# Designing a nanobody against an acyl carrier protein

The target is an acyl carrier protein from Verrucomicrobiaceae.

Target sequence: MAGFPRLRTDQPMPSASTPTPDRIRDLIDGQLIELSAGFGAEDDLFEAGLDSMAIMQLLLLIEENFGVEIPMGEVTRDNFHTTTAITRLVAEKQTA

Starting nanobody, numbered sequentially along the chain: QVKLEESGGGSVQAGGSLRLSCAASGHTFSNVIMGWFRQVPGKEREGVARISIRNGYTWYADSVRDRFTISQDNAKNTVYLQMNSLKLEDTAIYYCTLVYAIDNIIGNFEEVWGQGTQVTVSS

Backbone model:
């Protein structure tokens, strides 16, 4: 359930706002570019066709799905080259 | 050089509606993000709504979700913000923004701001 609020408990449930490489992949695949069926969390997104135009659209999807705004100065190849890297960046902005 | 011109601001009673327009000129853009920020005196600017011109994806701040609608016209150079069920806290200066990629270098974006248009909601 997207958007379900995180409850304060001793054993936190995964929330709809928790970024994972699989969730980031799902935002990209088919909507922005086509990814191979076996595209993994450490595979290079730029080699798969991610470009500045797709990243601009991805920023909107990240804000909608994870509630964070990525500063334009942090849109770099290092931060966006894999779904793992994007996941780390999103998680950092959620706790900032 | 890109220019943004906002219009449609003004005064309205709470519960009323306004429609803001933002026209971009100086360049033709097929892959830009346009949107609106607002600023209440003494507070930081906050994002209101954004739209990807290429594919129509939108984002809204929680405070305006379900009351405001951002849209684009067929020309792709003008966006609108339909503001319904206006509240006193919607009173602010509303700024149009446009973001585009300068070239194919990742992270090389340009952000343009309009001069702002006043929206005043009264009881």
């Amino acid at each position: 359930m997207a958007g379900f609020p995180r409850l304060r408990t001793d054993q936190p449930m995964p929330s709809a706002s928790t970024p994972t490489p699989d969730r980031i992949r799902d935002l990209i695949d088919g909507q922005l570019i086509e990814l191979s069926a076996g595209f993994g969390a450490e595979d290079d997104l730029f080699e798969a066709g991610l470009d500045s135009m797709a990243i601009m659209q991805l920023l909107l999807l990240i804000e909608e799905n994870f509630g964070v705004e990525i500063p334009m100065g942090e849109v770099t190849r290092d931060n966006f080259h894999t779904t793992t890297a994007i996941t780390r960046l999103v998680a950092e902005k959620q706790t900032a | 050089q890109v220019k943004l011109e906002e219009s449609g601001g003004g005064s309205v009673q709470a519960g009323g509606s306004l429609r803001l327009s933002c026209a971009a000129s100086g360049h033709t853009f097929s892959n830009v993000i346009m949107g609106w920020f607002r600023q209440v005196p003494g507070k930081e600017r906050e994002g209101v709504a954004r739209i990807s011109i290429r594919n129509g994806y939108t984002w809204y701040a929680d405070s305006v979700r379900d009351r405001f609608t951002i849209s684009q016209d067929n020309a792709k150079n003008t966006v609108y913000l339909q503001m319904n069920s206006l509240k006193l806290e919607d009173t602010a200066i509303y700024y149009c923004t446009l973001v585009y990629a300068i070239d194919n270098i990742i992270g090389n974006f340009e952000e343009v701001w309009g001069q702002g248009t006043q929206v005043t909601v009264s009881s």

None of these binders has been made or assayed, so every structure and binding effect is a prediction.

## The CDR loops and the target's helical face

If we put glutamine in place of the binder's Glu111, which has no lasting target contact, do we lose affinity? No, predicted affinity is kept. Gln111 also lacks a steady partner, which may explain the tolerance, although contacts appear elsewhere. The starting design remains the current lead.

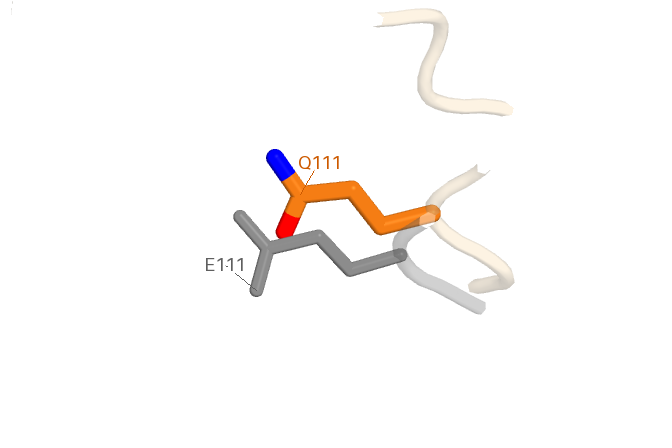
Glutamine (orange) in place of Glu111 (gray), with no target residue (otherwise blue) near enough to draw. Throughout, dashed lines are the polar contacts of just the one model drawn; only those that persist from model to model count as bonds in the text.

Binder Asn31 touches target Met53, Arg50 meets target Leu60 and pairs with Glu63 and Glu69, and Ile106 lies against target Phe46, Asp51, Ile55, Thr76 and Arg77. Is it bad news to put threonine, proline and leucine in their respective places? Yes, predicted binding suffers badly, and no reliable pose emerges. Losing the salt bridges could contribute, but no mutation is isolated.

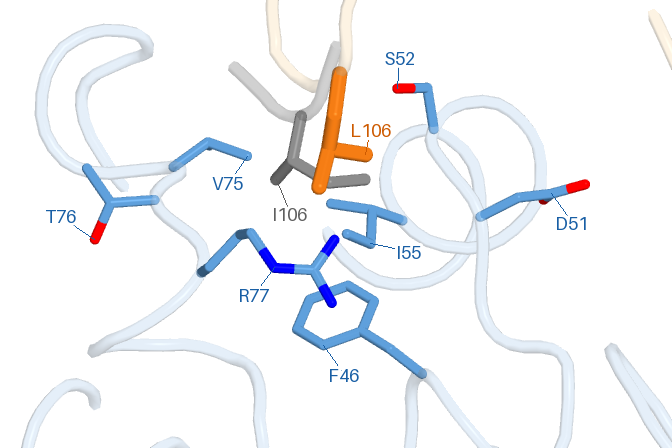
Leucine in place of Ile106, overlaid on the earlier pose near target Phe46, Ile55 and Arg77.

Is the mutant with aspartate in place of Asn31, beside target Met53, a poorer binder than the current lead? No, it is predicted to be equivalent and is not adopted. Asp31 still touches Met53, probably because the two side chains are similar in shape.

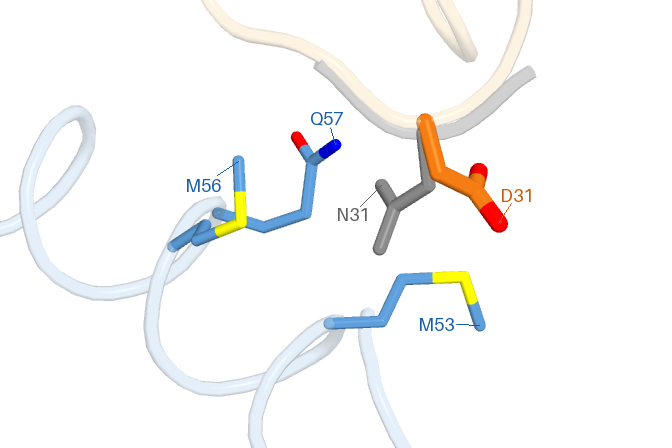
Aspartate in place of Asn31, near target Met53, Met56 and Gln57.

Binder Trp59 rests on target Glu63 and Glu64, Gly107 grazes target Ser52 and Val75, and Phe109 meets target Ser52, Met56, Met72 and Val75. Would glutamate, arginine and leucine in their respective places tighten or loosen the grip? Loosen it greatly, the prediction says, leaving the pose uncertain. Repulsion between Glu59 and the target's glutamates is one possible cause.

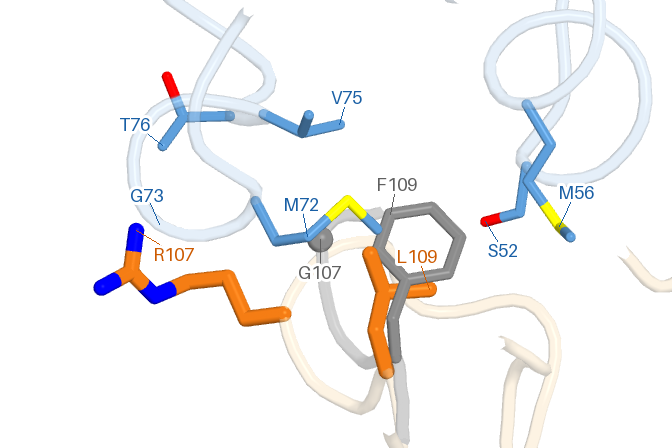
Leucine in place of Phe109 and arginine in place of Gly107, overlaid on the earlier pose near target Ser52, Met56 and Val75.

Binder Tyr57 hydrogen-bonds to target Gln31 and touches Leu61. If we put valine in its place, do we lose affinity? No, computed affinity holds, and the current lead stands. Val57 lies against target Leu60 and Leu61, so nonpolar contact may offset the missing hydrogen bond.

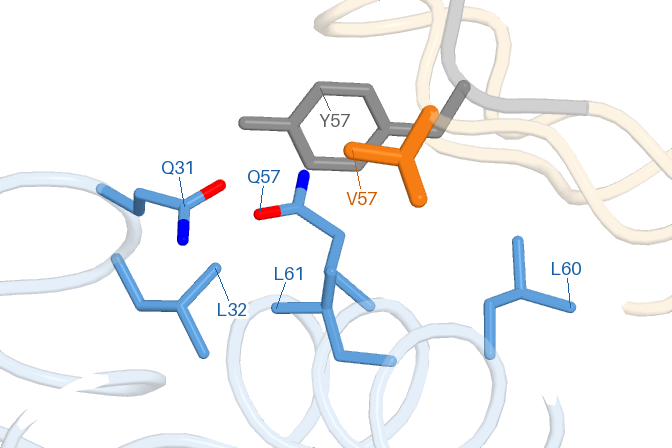
Valine in place of Tyr57, near target Gln31, Leu60 and Leu61.

Is it bad news to put tyrosine in place of Asn31 (on target Met53), arginine in place of binder Ser52 (skimming target Gln57 and Leu60) and phenylalanine in place of Trp59 (on target Glu63 and Glu64)? Yes, predicted binding suffers severely. With no dependable pose, crowding by the two enlarged side chains is only a guess.

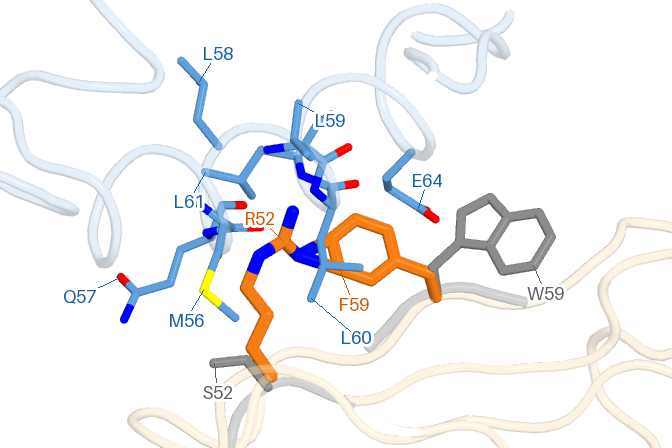
Phenylalanine in place of Trp59 and arginine in place of binder Ser52, overlaid on the earlier pose near target Gln57, Leu60 and Glu64.

## Around target Met56 and Leu60

Binder Ile33 sits against target Met56 and Leu60. Is the mutant with alanine in its place a poorer binder? Yes, it is predicted to be far poorer and cannot be placed reliably. Alanine's methyl group is probably too short to cover this hydrophobic patch.

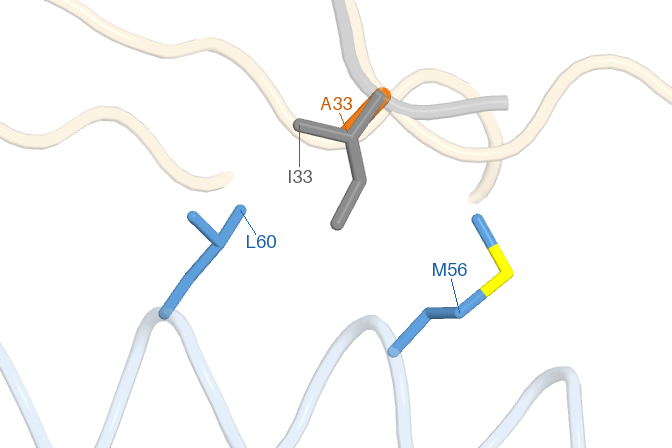
Alanine in place of Ile33, overlaid on the earlier pose beside target Met56 and Leu60.

Binder Val99 and Tyr100 both brush target Met56, and Val99 also just reaches Met72. Would proline in place of Ile33, isoleucine in place of Val99 and threonine in place of Tyr100 tighten or loosen the grip? The modelled grip loosens sharply, with no convincing pose. Proline may distort the backbone, though its effect cannot be separated from the others.

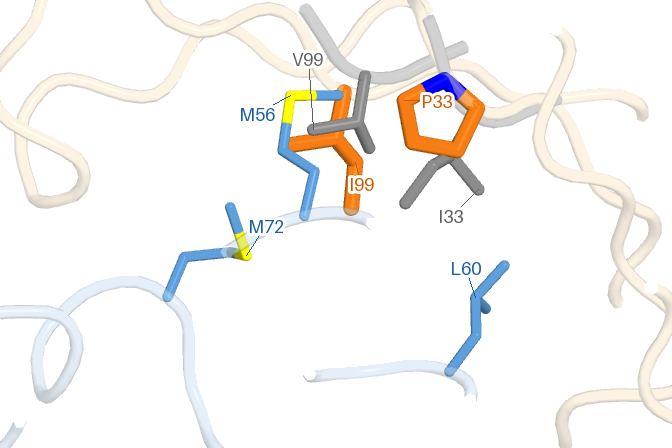
Proline in place of Ile33 and isoleucine in place of Val99, overlaid on the earlier pose near target Met56, Leu60 and Met72.

If we put valine in place of Ile33, isoleucine in place of Val99 and glycine in place of Asn55, which hydrogen-bonds to target Gln57, do we lose affinity? No, predicted affinity is about level, and the current lead stays. Val33 still covers target Met56 and Leu60, Ile99 settles against Met56 and Met72, and the Gly55 backbone bonds to Gln57. Each role seems to remain filled.

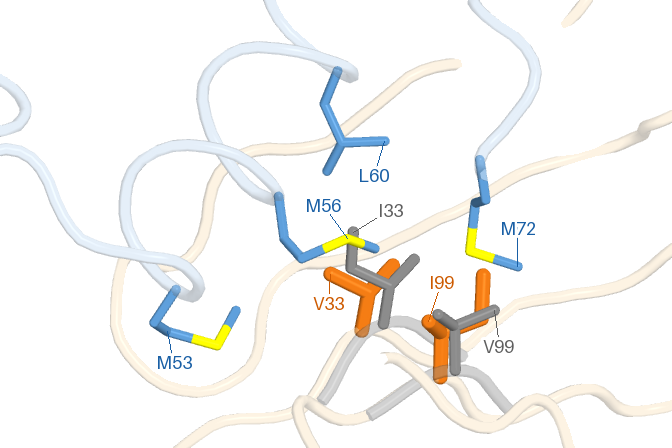
Valine in place of Ile33 and isoleucine in place of Val99, near target Met56, Leu60 and Met72.

Is it bad news to put tryptophan in place of Asn31 (on target Met53), histidine in place of Thr58 (grazing target Glu64) and valine in place of Phe109 (on the patch around target Met56 and Met72)? Yes, predicted binding suffers. The pose is too uncertain for contacts to explain why.

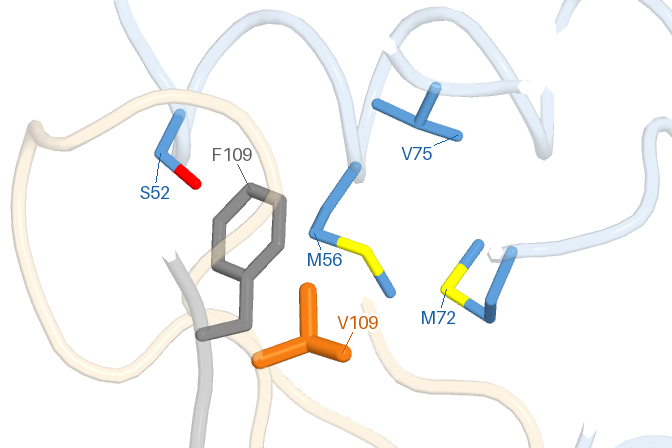
Valine in place of Phe109, near target Ser52, Met56, Met72 and Val75.

Is a mutant with proline in place of Thr28 (no stable contact), aspartate in place of Asn31 (on target Met53) and methionine in place of Ile33 (on target Met56 and Leu60) a poorer binder? No, it is predicted to be better and becomes the current lead. Contacts at these positions are unchanged, but binder Arg54 gains a salt bridge to target Asp51, and Tyr57 now lies against target Gln57 and Leu60. Flexible methionine may let the surfaces settle together, though no single mutation can take the credit.

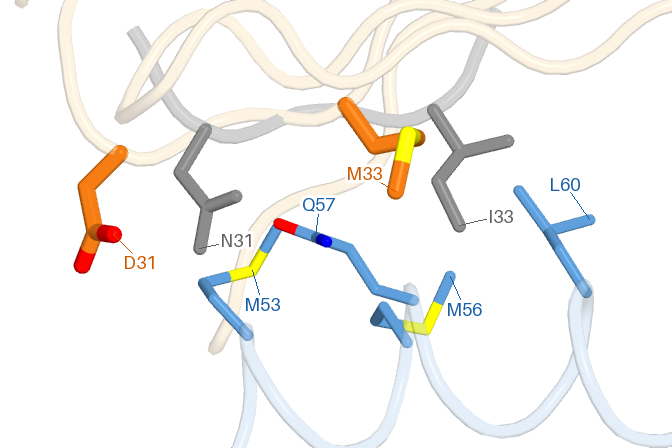
Methionine in place of Ile33 and aspartate in place of Asn31, near target Met53, Met56 and Leu60.

Binder Met33 now covers target Met56 and Leu60, Tyr57 meets target Gln57, Leu60 and Leu61, and Gly107 skims target Ser52 and Val75. Would isoleucine, lysine and isoleucine in their respective places tighten or loosen the grip? Loosen it, by prediction. The pose shifts: Ile33 adds target Met53 and Gln57, Lys57 makes only glancing contact, and Ile107 takes over target Phe46, Ile55 and Thr76 from Ile106. The new contacts apparently do not repay those lost.

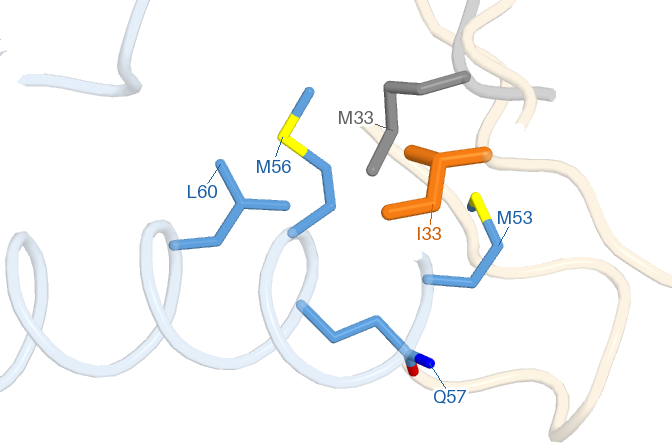
Isoleucine in place of Met33, near target Met53, Met56, Gln57 and Leu60.

## Around target Asp51 and Met53

Binder Arg54 pairs with target Asp51 and touches Met53. If we put valine in its place, do we lose affinity? Yes, predicted affinity falls. Val54 keeps the Met53 contact but cannot form the salt bridge, the likely cost. Binder Val99 also loses hold of target Met56.

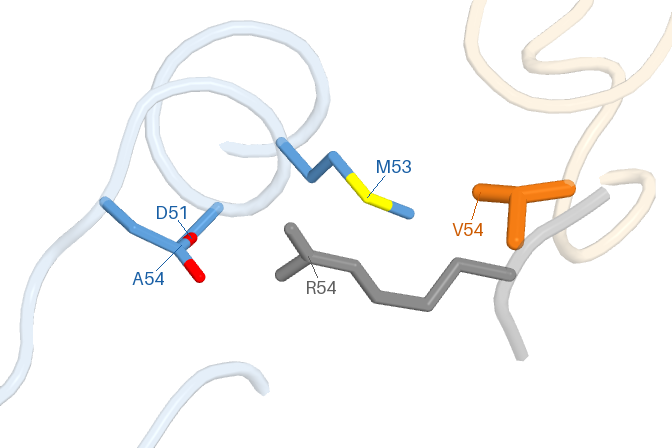
Valine in place of Arg54, near target Asp51, Met53 and Ala54.

Is tyrosine in place of Asp31, which rests on target Met53, bad news for binding? Yes, predicted binding suffers greatly. Tyr31 still touches Met53, but the bridge from Arg54 to target Asp51 disappears, suggesting that the bulky ring disturbs that nearby pairing.

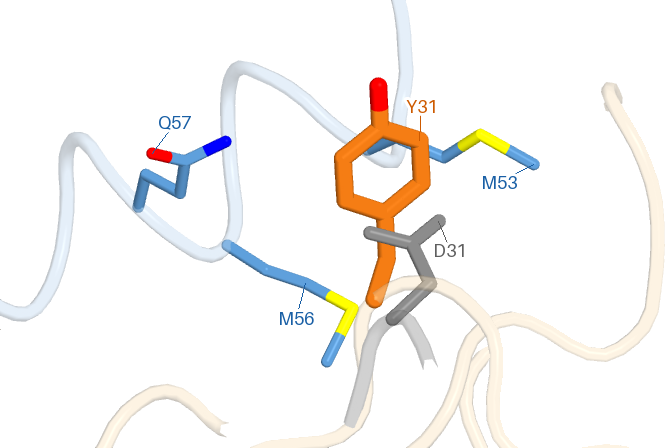
Tyrosine in place of Asp31, near target Met53, Met56 and Gln57, with the old binder overlaid on the new pose.

## CDR3 and the stretch from target Asp51 to Met56

Binder Phe109 meets target Ser52, Met56, Met72 and Val75. Is the mutant with tyrosine in its place a poorer binder? No, it is a better binder in the prediction and becomes the current lead. Tyr109 keeps all but Val75 and hydrogen-bonds to the backbone of target Ser52. Binder Asn104 and the backbones of Ile105 and Ile106 also bond to that serine, plausibly steadying the loop.

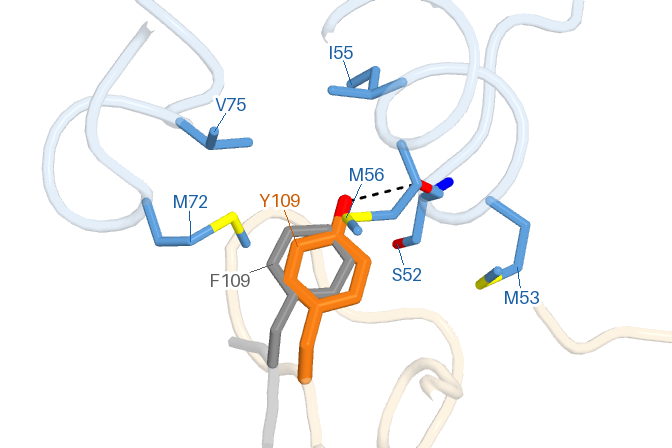
Tyrosine in place of Phe109, near target Ser52, Met56 and Met72.

Would valine in place of Tyr109, which bonds to target Ser52 and touches Met56 and Met72, tighten or loosen the grip? The predicted grip tightens, making this the current lead. Val109 touches only Met56. Several bonds to target Ser52 go, as does the salt bridge from binder Arg65 to target Glu64. However, the Gly107 backbone now bonds to that serine, and Ile106 meets target Asp51. Tyrosine and valine may each help by seating the loop in a different way.

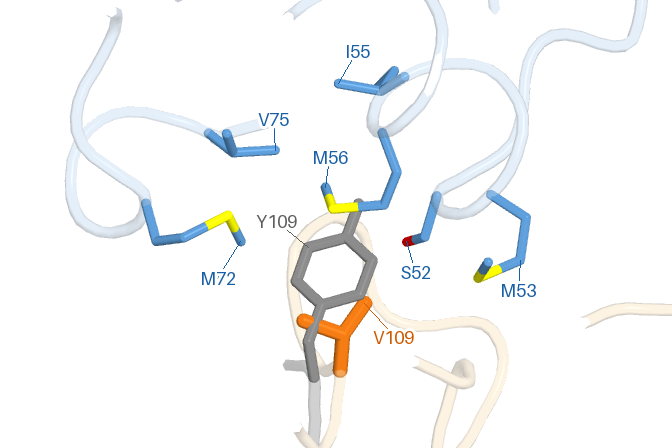
Valine in place of Tyr109, near target Ser52, Met56 and Met72.

Binder Val32 grazes target Met53, while Val99 and Val109 rest on target Met56. If we put tryptophan, tyrosine and tryptophan in their respective places, do we lose affinity? Yes, computed affinity falls steeply. Trp109 reaches target Ser52, Met56 and Met72, but Trp32 has no steady partner, Tyr99 only brushes Met56, and Gly107 loses its hydrogen bond. The pose shifts, perhaps forced by the combined bulk.

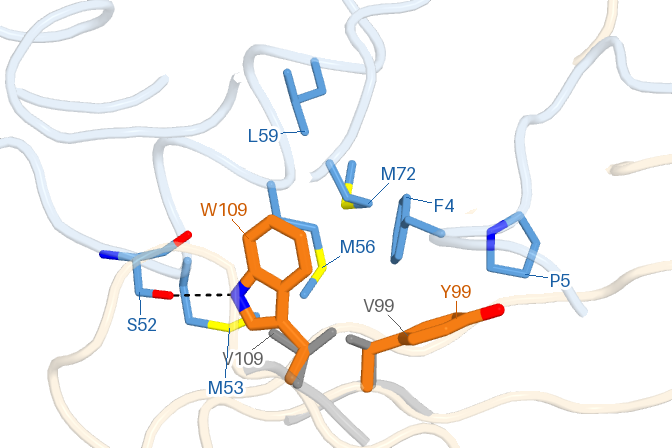
Tryptophan in place of Val109 and tyrosine in place of Val99, near target Ser52, Met56 and Met72, with the old binder overlaid on the new pose.

Is serine in place of Arg54, the partner of target Asp51, bad news for binding? Yes, predicted binding suffers heavily, and no trustworthy pose remains. Like valine, serine lacks the charge for a salt bridge, and it also offers less nonpolar surface, which may deepen the loss.

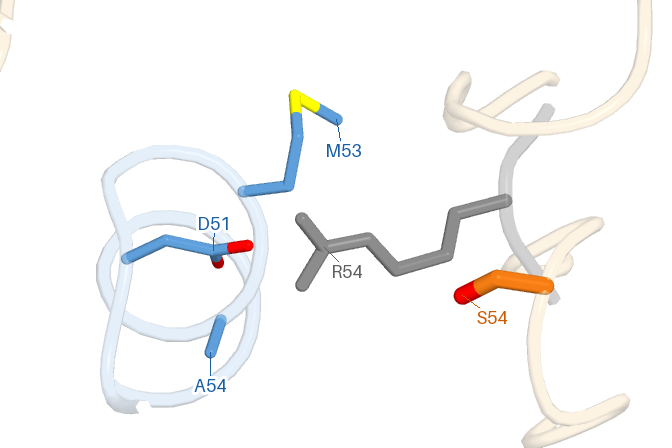
Serine in place of Arg54, near target Asp51, Met53 and Ala54.

## The whole interface

The best design has proline in place of Thr28, aspartate in place of Asn31, methionine in place of Ile33 and valine in place of Phe109. It is predicted to bind far better than the start, with a confidently modelled interface.

Final sequence: QVKLEESGGGSVQAGGSLRLSCAASGHPFSDVMMGWFRQVPGKEREGVARISIRNGYTWYADSVRDRFTISQDNAKNTVYLQMNSLKLEDTAIYYCTLVYAIDNIIGNVEEVWGQGTQVTVSS

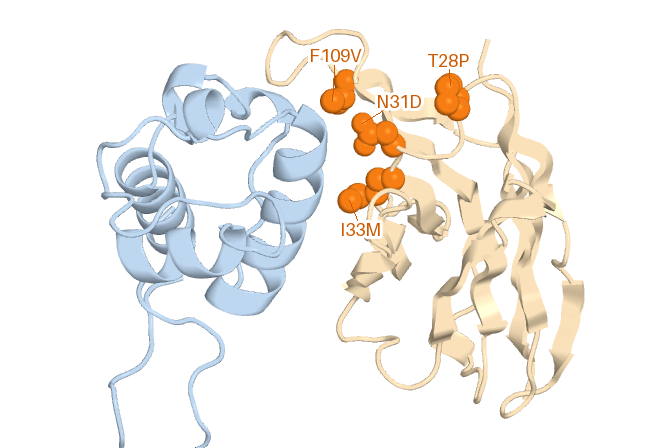
The final complex, with the target pale blue, the binder pale orange and side chains that differ from the start as orange spheres.

The predictions favor nonpolar cover for target Met56 and Leu60. At binder position 33, methionine, isoleucine and valine all provide it, whereas alanine appears too small. They also favor arginine at 54, paired with target Asp51, and a compact aspartate or asparagine at 31, beside target Met53.

In CDR3, valine at 109 is preferred to tyrosine, and tyrosine to phenylalanine, at least alongside the CDR1 mutations. The best design also keeps Ile106 against target Phe46, Asp51, Thr76 and Arg77, and the Gly107 backbone bonded to target Ser52. Binder Arg50, Asn55, Tyr57 and Trp59 line the target helix from Gln57 to Glu64. Position 57 tolerates valine, but the other three are never changed alone.

The predictions argue against removing the charge at 54, putting tyrosine at 31, cutting 33 down to alanine, or loading 32, 99 and 109 with large aromatic rings together.